Q: The target is an Ig-like C2-type domain of human Roundabout homolog 3, and the starting design is a 63-residue minibinder.

Target: PRIVEQPPDLLVSRGEPATLPCRAEGRPRPNIEWYKNGARVATVREDPRAHRLLLPSGALFFPRIVHGRRARPDEGVYTCVARNYLGAAASRNASLE

Starting design: MTLEEAAKELFEVAGEVLQEAELLIDYILKENEEGKEPFTEKQAINSIRHFVKVIKKQKAENQ

Computed backbone of the complex, before any changes:
Amino acid sequence: PRIVEQPPDLLVSRGEPATLPCRAEGRPRPNIEWYKNGARVATVREDPRAHRLLLPSGALFFPRIVHGRRARPDEGVYTCVARNYLGAAASRNASLE
Amino acid sequence: MTLEEAAKELFEVAGEVLQEAELLIDYILKENEEGKEPFTEKQAINSIRHFVKVIKKQKAENQ
Repeated sequence: PRIVEQPPDLLVSRGEPATLPCRAEGRPRPNIEWYKNGARVATVREDPRAHRLLLPSGALFFPRIVHGRRARPDEGVYTCVARNYLGAAASRNASLE
Repeated sequence: MTLEEAAKELFEVAGEVLQEAELLIDYILKENEEGKEPFTEKQAINSIRHFVKVIKKQKAENQ
């Protein structure tokens, strides 16, 4: 698989929506997973308490950014990984602040 | 823009991303009912409109 749209670095105020794009090509069509600081990101489909949605394109959608004084669950370095049975490709590391 | 207008925009794209649209609305409603920090009307409108913009952009890129 190949990443054809890389996520950019983002600066987003708390309470505002945001999206990290990631588009990949490959045959068979790859699945997209997101990682934050090396750990897999949970989405609302997997955990209703999660506050991020995985869109059909592979983009990671934030209904609103959560940045608190001591808890900054959305701040971090994000990487999307496109995977099919033939291999995997990782995007650039994108910072979200 | 009003919340009703934002909802109409969401409905226009929902046929293609119904599950994702339902998850977004469910999350907002849960935060308003059970969360420590309910969405303000502005936050809900902004979130819905951003979702619609992203879906429309992705649709255009897939053509």

How does the binder sit?

A: Its second helix lies against target Val44, Arg45, Leu53 and Leu55, and its third crosses target Thr19 and Phe61. The connecting loop meets target Pro63 and Arg64. All structures and binding effects here are a prediction model's presumably reasonable guesses, not measurements. Each candidate is compared with the best design so far, the template.

Q: What comes of glutamate 37 to tyrosine with valine 54 to tyrosine?

A: The modelled interface deteriorates. Binder Tyr54 reaches beyond target Thr19 to Pro21, Leu55 and Ala59, but position 37 gives up its salt bridge to target Arg14. Polar links to target Arg45 and Ser57 also disappear, and these losses may outweigh the added packing.

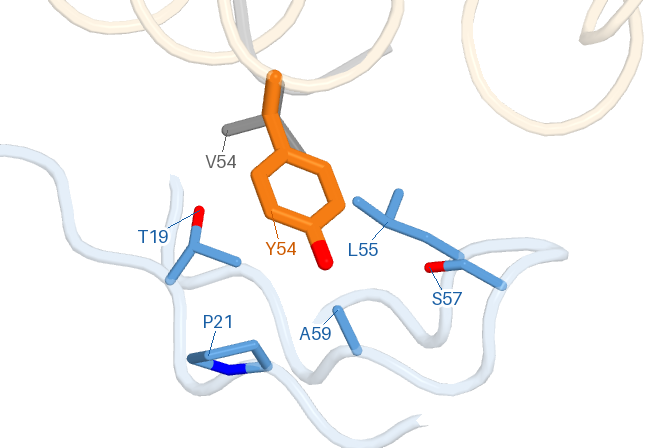
Valine 54 to tyrosine, with the old side chain gray, the new one orange, and target residues including Thr19, Pro21 and Leu55 blue. In every panel, a dashed line is a polar contact in that particular model; the text counts only contacts that most of the models share.

Q: And glutamate 20 to glutamine, lysine 30 to arginine and phenylalanine 51 to leucine?

A: Predicted binding is essentially unchanged, so the template stays. Binder Gln20 lacks the old salt bridge to target Arg45. Binder Leu51 covers target Leu55 and Phe61 as phenylalanine does, suggesting that a ring is unnecessary there.

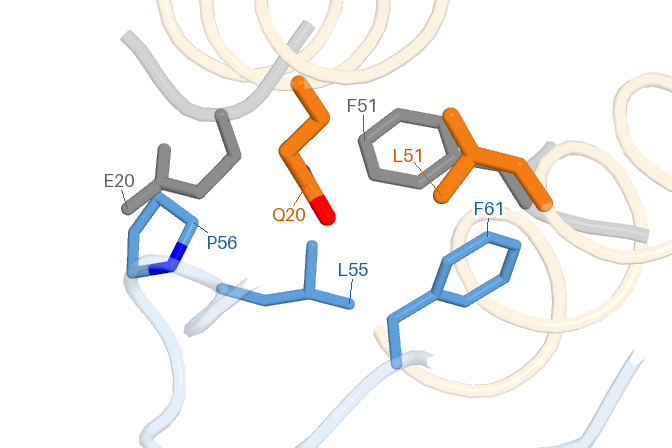
Glutamate 20 to glutamine and phenylalanine 51 to leucine near target Leu55, Pro56 and Phe61, with the old binder overlaid on the new pose.

Q: What about tyrosine 27 to asparagine with phenylalanine 39 to glutamate?

A: This pair is predicted to be damaging. The original rings both rest on target Pro63, while neither polar replacement keeps a lasting contact. Stripping both from the nonpolar proline is a plausible cause.

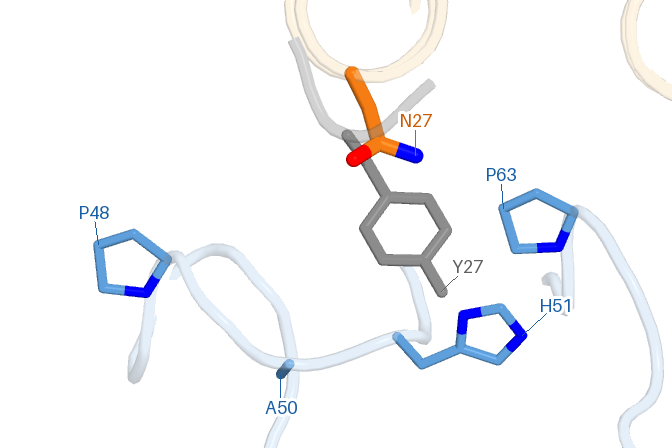
Tyrosine 27 to asparagine beside target His51 and Pro63.

Q: How do leucine 23 to alanine and histidine 50 to tryptophan fare?

A: They are predicted to be tolerated, without displacing the template. The short Ala23 of the binder retains only target Val44, letting go of Arg45 and Leu53. Binder Trp50 still touches target Pro17 and Phe61 and hydrogen-bonds to Thr19, probably because it too offers a ring with an NH group.

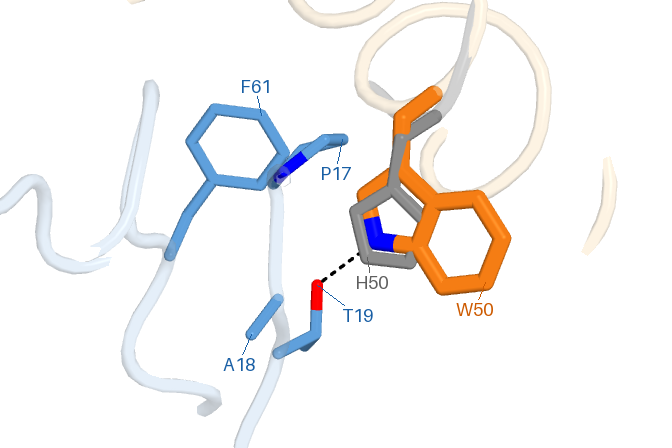
Histidine 50 to tryptophan among target Pro17, Thr19 and Phe61.

Q: What of leucine 23 to glutamate, lysine 30 to arginine and phenylalanine 51 to leucine?

A: The modelled interface improves, and this candidate becomes the template. Binder Glu23 stays against target Val44 and adds a salt bridge to Arg45, while binder Arg30 settles onto target Pro48. Binder Leu51 preserves its position's contacts. The new charge pair may help, though no candidate isolates it.

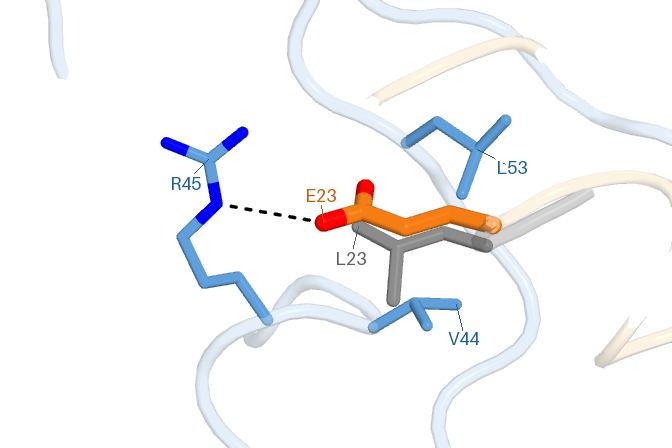
Leucine 23 to glutamate beside target Val44, Arg45 and Leu53.

Q: And tyrosine 27 to valine with glutamine 43 to glutamate?

A: Predicted binding is reduced. Binder Val27 only grazes the surface, where tyrosine rests on target His51 and Pro63. Binder Glu43 pairs with target Arg64, and binder Arg30 finds the target backbone, but both salt bridges to target Arg45 vanish, perhaps offsetting those gains.

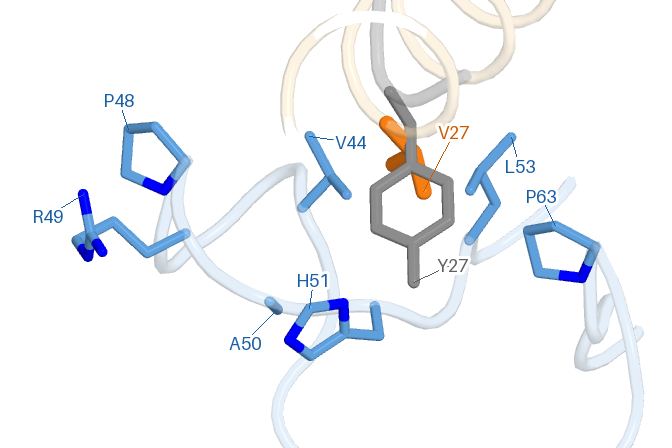
Tyrosine 27 to valine near target Val44, Ala50, His51 and Pro63.

Q: What if valine 17 to asparagine accompanies glutamine 43 to glutamate?

A: Predicted binding is about the same, and neither is kept. Binder Asn17 touches target Pro56 as valine does. Target Arg64 gains a salt bridge from binder Glu43 but loses one from binder Glu31, possibly an even trade.

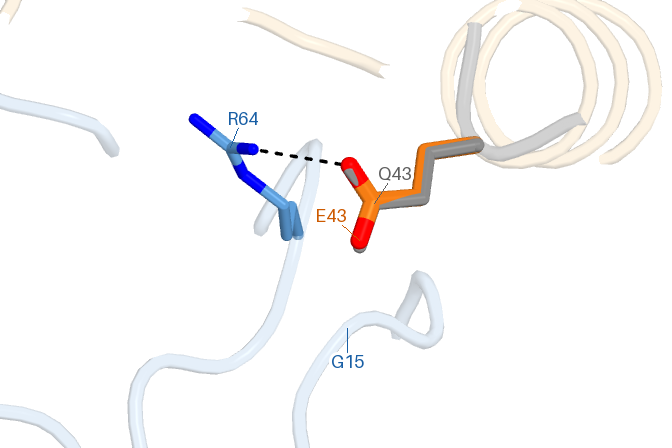
Glutamine 43 to glutamate with target Gly15 and Arg64.

Q: How about valine 17 to asparagine, glutamate 20 to glutamine and asparagine 46 to glutamate?

A: The combination is predicted to be tolerated, leaving the template in place. Binder Gln20 still lies on target Leu55 and Pro56, although target Arg45 loses its salt bridges. Binder Glu46 has only slight contact with target Pro17, which asparagine rests against.

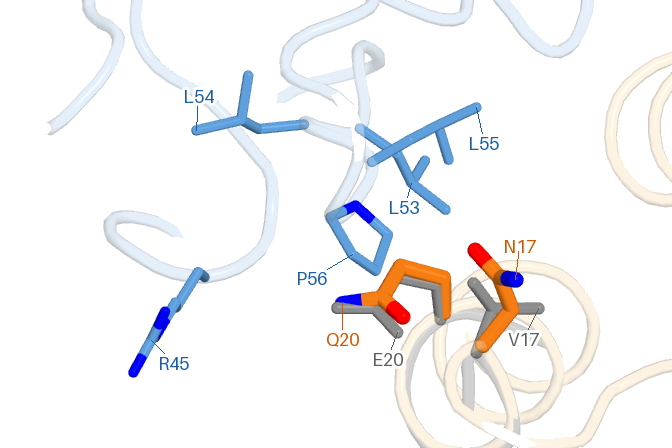
Glutamate 20 to glutamine and valine 17 to asparagine near target Arg45, Leu55 and Pro56.

Q: And valine 17 to asparagine, glutamate 20 to glutamine and tyrosine 27 to valine?

A: Predicted binding is improved, and all three carry forward. Binder Asn17 and Gln20 stay on target Pro56, while the salt bridges to target Arg45 go. Binder Val27 hardly meets the target, but its neighbour Arg30 now hydrogen-bonds to the backbone of target Arg49 and Ala50. Removing the ring may make room for the arginine. However, those bonds also form in the unfavorable pairing of binder Val27 with Glu43, so they cannot be the whole explanation.

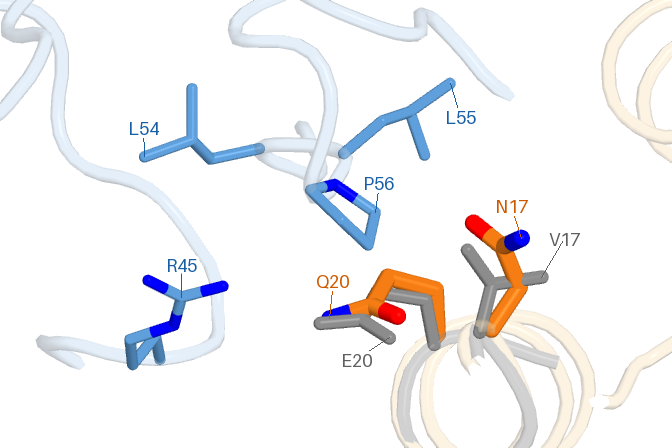
Glutamate 20 to glutamine and valine 17 to asparagine beside target Arg45, Leu54, Leu55 and Pro56.

Q: What follows from leucine 29 to lysine with glutamine 58 to glutamate?

A: The pair is predicted to be advantageous and joins the template. Binder Glu58 keeps the hydrogen bond to target Ser57 and also fits against it; a carboxylate is a good acceptor for a serine hydroxyl. Binder position 29 has no lasting target contact in either form, so the contacts leave its share unexplained.

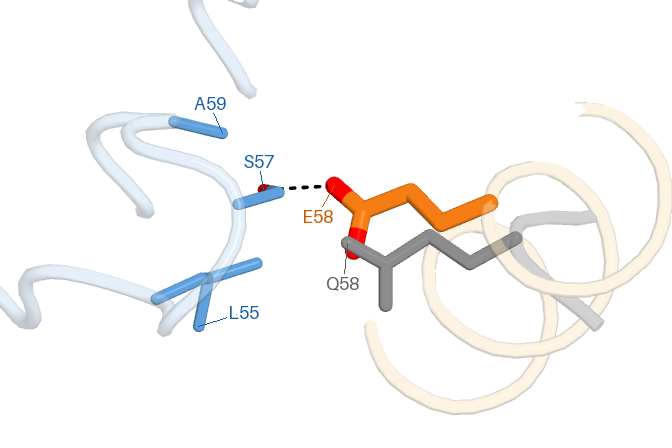
Glutamine 58 to glutamate near target Leu55, Ser57 and Ala59.

Q: What about glutamate 23 to phenylalanine with serine 47 to tryptophan?

A: The modelled interface deteriorates sharply. Binder Trp47 spreads over target Pro17, Phe61 and Pro63 but forfeits serine's hydrogen bond to the Pro63 backbone. Binder Phe23 loses target Leu53, and binder Gln20 shifts off target Leu55 and Pro56. The added bulk may disturb how the helices sit.

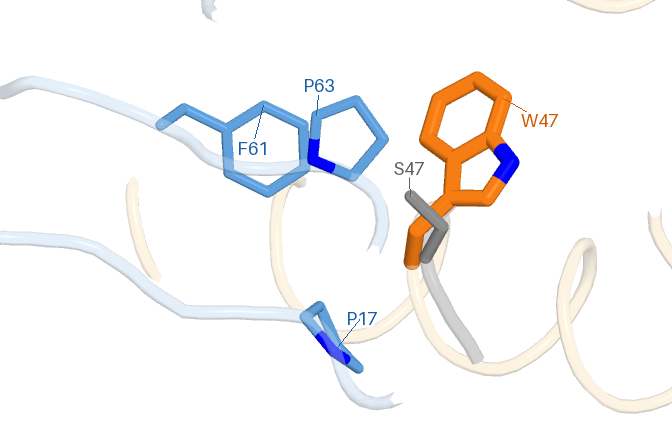
Serine 47 to tryptophan among target Pro17, Phe61 and Pro63.

Q: And glutamate 37 to asparagine with phenylalanine 39 to tryptophan?

A: Predicted binding is slightly improved, making this the template. Binder Asn37 keeps the backbone hydrogen bond to target Arg64, and binder Trp39 covers target Pro63 and Arg64 as before. Binder Glu16 also gains contact with target Pro56. The broader ring may contribute, but the substitutions are not separated.

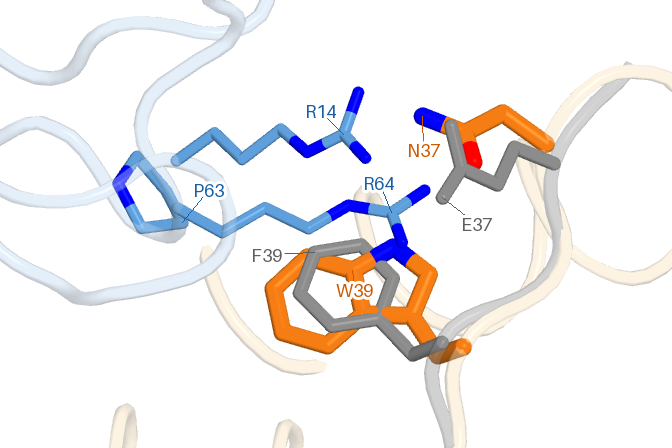
Phenylalanine 39 to tryptophan and glutamate 37 to asparagine near target Arg14, Pro63 and Arg64.

Q: How does tryptophan 39 to phenylalanine do with glutamine 43 to glutamate?

A: The modelled interface holds roughly steady, and the template stands. Either ring covers target Pro63 and Arg64. Once again, binder Glu43 gains a salt bridge to that arginine as binder Glu31 loses one.

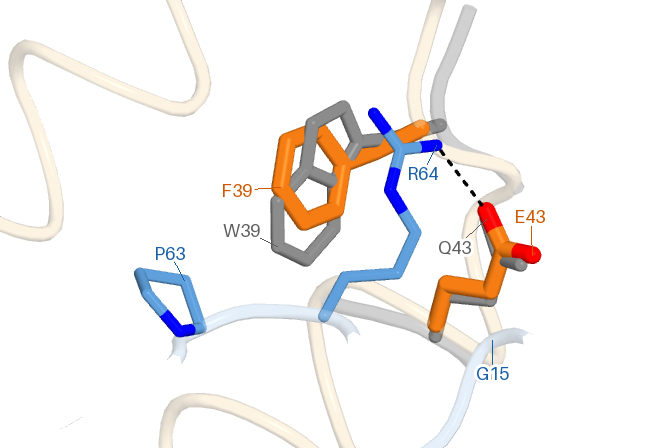
Tryptophan 39 to phenylalanine and glutamine 43 to glutamate with target Gly15, Pro63 and Arg64.

Q: What of leucine 24 to methionine, tryptophan 39 to glutamine and asparagine 46 to valine?

A: Predicted binding is greatly reduced. Binder Met24 adds target Leu53, and binder Val46 meets target Pro17. But binder Gln39 leaves target Pro63 and scarcely reaches Arg64, which also loses its bonds to binder Glu31 and Asn37. The missing ring is a likely contributor, consistent with the earlier glutamate at this position.

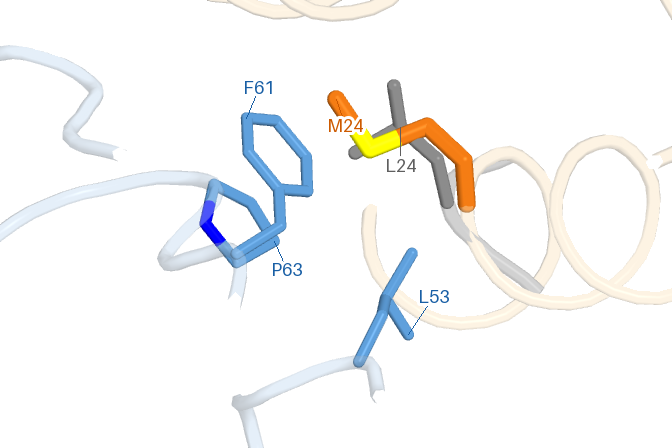
Leucine 24 to methionine beside target Leu53, Phe61 and Pro63.

Q: And glutamate 23 to valine, leucine 24 to phenylalanine and asparagine 46 to isoleucine?

A: Together they are predicted to be damaging. Binder positions 23 and 24 keep their partners, and its Ile46 rests on target Pro17. Elsewhere, binder Arg30 detaches from target Arg49 and Ala50, so the cost may be indirect.

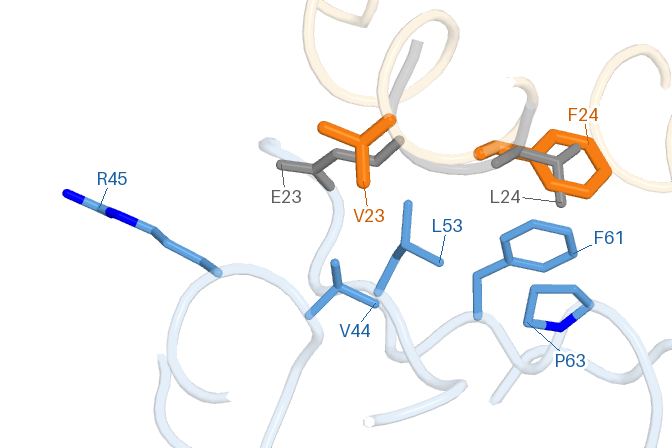
Leucine 24 to phenylalanine and glutamate 23 to valine near target Val44, Leu53, Phe61 and Pro63.

Q: What happens with asparagine 37 to glutamate, asparagine 46 to glutamate and serine 47 to leucine?

A: The modelled interface deteriorates greatly. Binder Glu37 gains a salt bridge to target Arg14, but binder Glu46 has no stable partner, and binder Leu47 cannot supply serine's hydrogen bond to target Pro63. As with tryptophan, a large residue at position 47 may crowd a close approach.

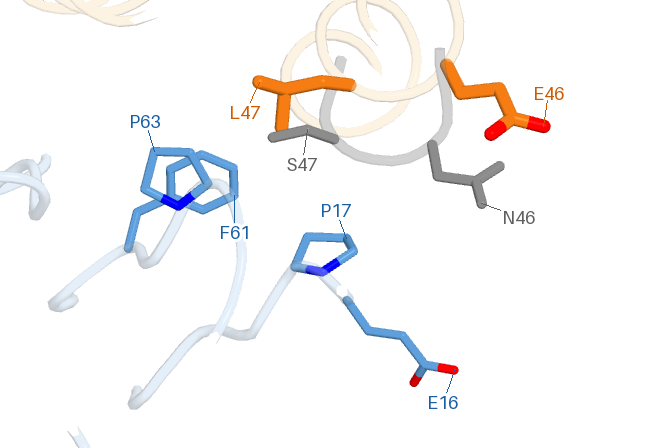
Serine 47 to leucine and asparagine 46 to glutamate near target Glu16, Pro17, Phe61 and Pro63.

Q: How about glutamine 43 to threonine, histidine 50 to valine and valine 54 to glutamine?

A: This candidate has reduced predicted binding. Binder Thr43 no longer reaches target Arg64, and binder Val50 lacks histidine's hydrogen bond to target Thr19. The contact that binder Gln54 adds with target Leu55 apparently does not compensate.

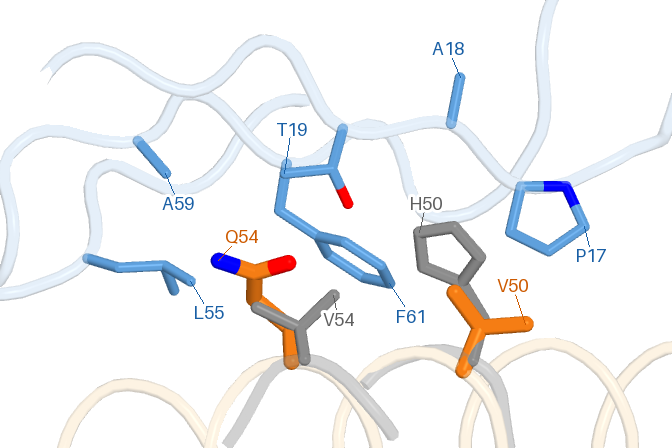
Histidine 50 to valine and valine 54 to glutamine beside target Pro17, Thr19, Leu55 and Phe61.

Q: And tryptophan 39 to phenylalanine, serine 47 to alanine and glutamate 58 to alanine?

A: These substitutions are predicted to be damaging. Binder Phe39 keeps the same partners, but the alanines remove hydrogen bonds to the target's Pro63 backbone and Ser57. Since nothing grows larger, lost bonding is a likelier cause than crowding.

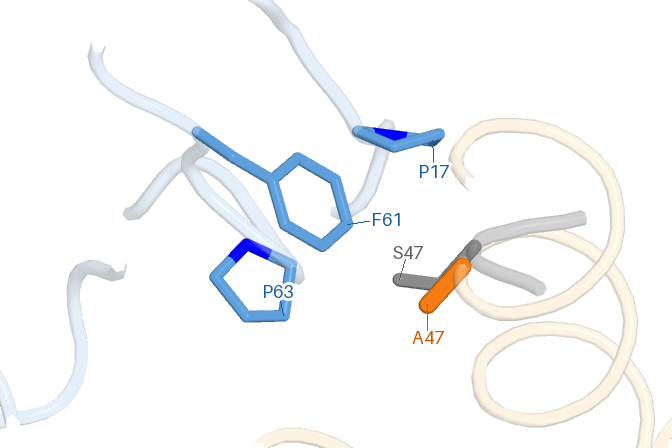
Serine 47 to alanine with target Pro17, Phe61 and Pro63.

Q: What about glutamate 23 to leucine with arginine 30 to lysine?

A: The modelled interface deteriorates. Binder Leu23 keeps target Leu53 but loses Val44, and binder Lys30 makes none of arginine's contacts with target Arg49 and Ala50. Lysine preserves the charge, but probably cannot match the reach and multiple donors of a guanidinium group.

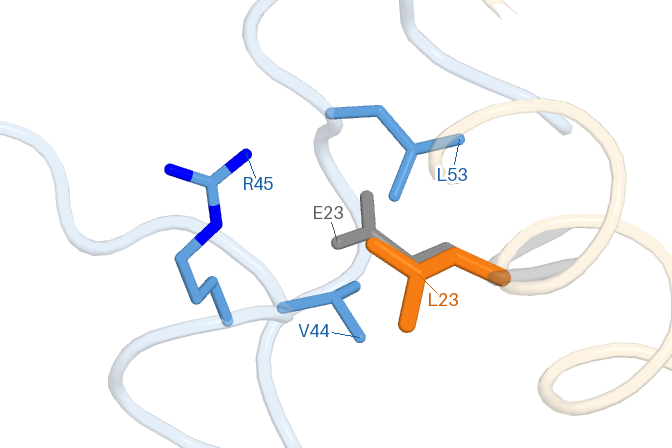
Glutamate 23 to leucine near target Val44, Arg45 and Leu53.

Q: Which design comes out best overall?

A: It is the template that acquires Asn37 and Trp39, also carrying Asn17, Gln20, Glu23, Val27, Lys29, Arg30, Leu51 and Glu58. Its predicted binding is greatly improved over the start, and its interface is modelled with confidence.

Final design: MTLEEAAKELFEVAGENLQQAEELIDVIKRENEEGKNPWTEKQAINSIRHLVKVIKKEKAENQ

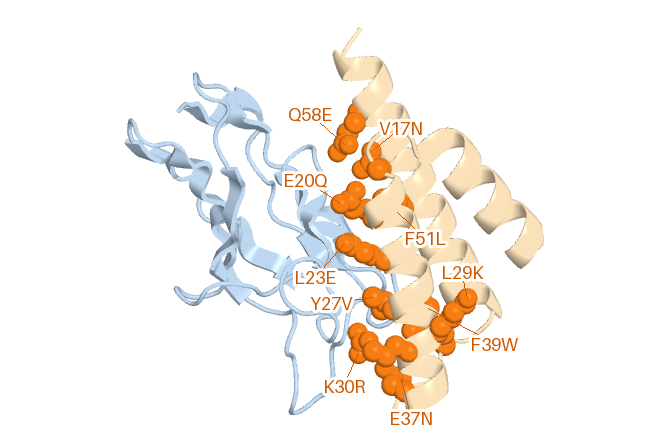
The final complex, with the target pale blue, the binder pale orange and side chains that differ from the start as orange spheres.

Q: What does this target want from a binder?

A: The predictions favor nonpolar packing over target Leu55, Phe61 and Pro63, bordered by hydrogen bonds. On the binder, that means leucines at 24 and 51, an aromatic ring at 39, and a small donor, serine, at 47 facing the target's Pro63 backbone. Binder position 50 suits a ring that can hydrogen-bond to target Thr19, and position 43 a polar side chain long enough to reach target Arg64.

Around these, they favor binder Arg30 against the backbone of target Arg49 and Ala50, in the company of binder Gln20, Glu23 and Val27, and binder Glu58 at target Ser57. They disfavor bulk at binder position 47, loss of the ring at 39, and extra packing bought at the price of hydrogen bonds. Because the substitutions come in groups, each single-position preference remains an inference.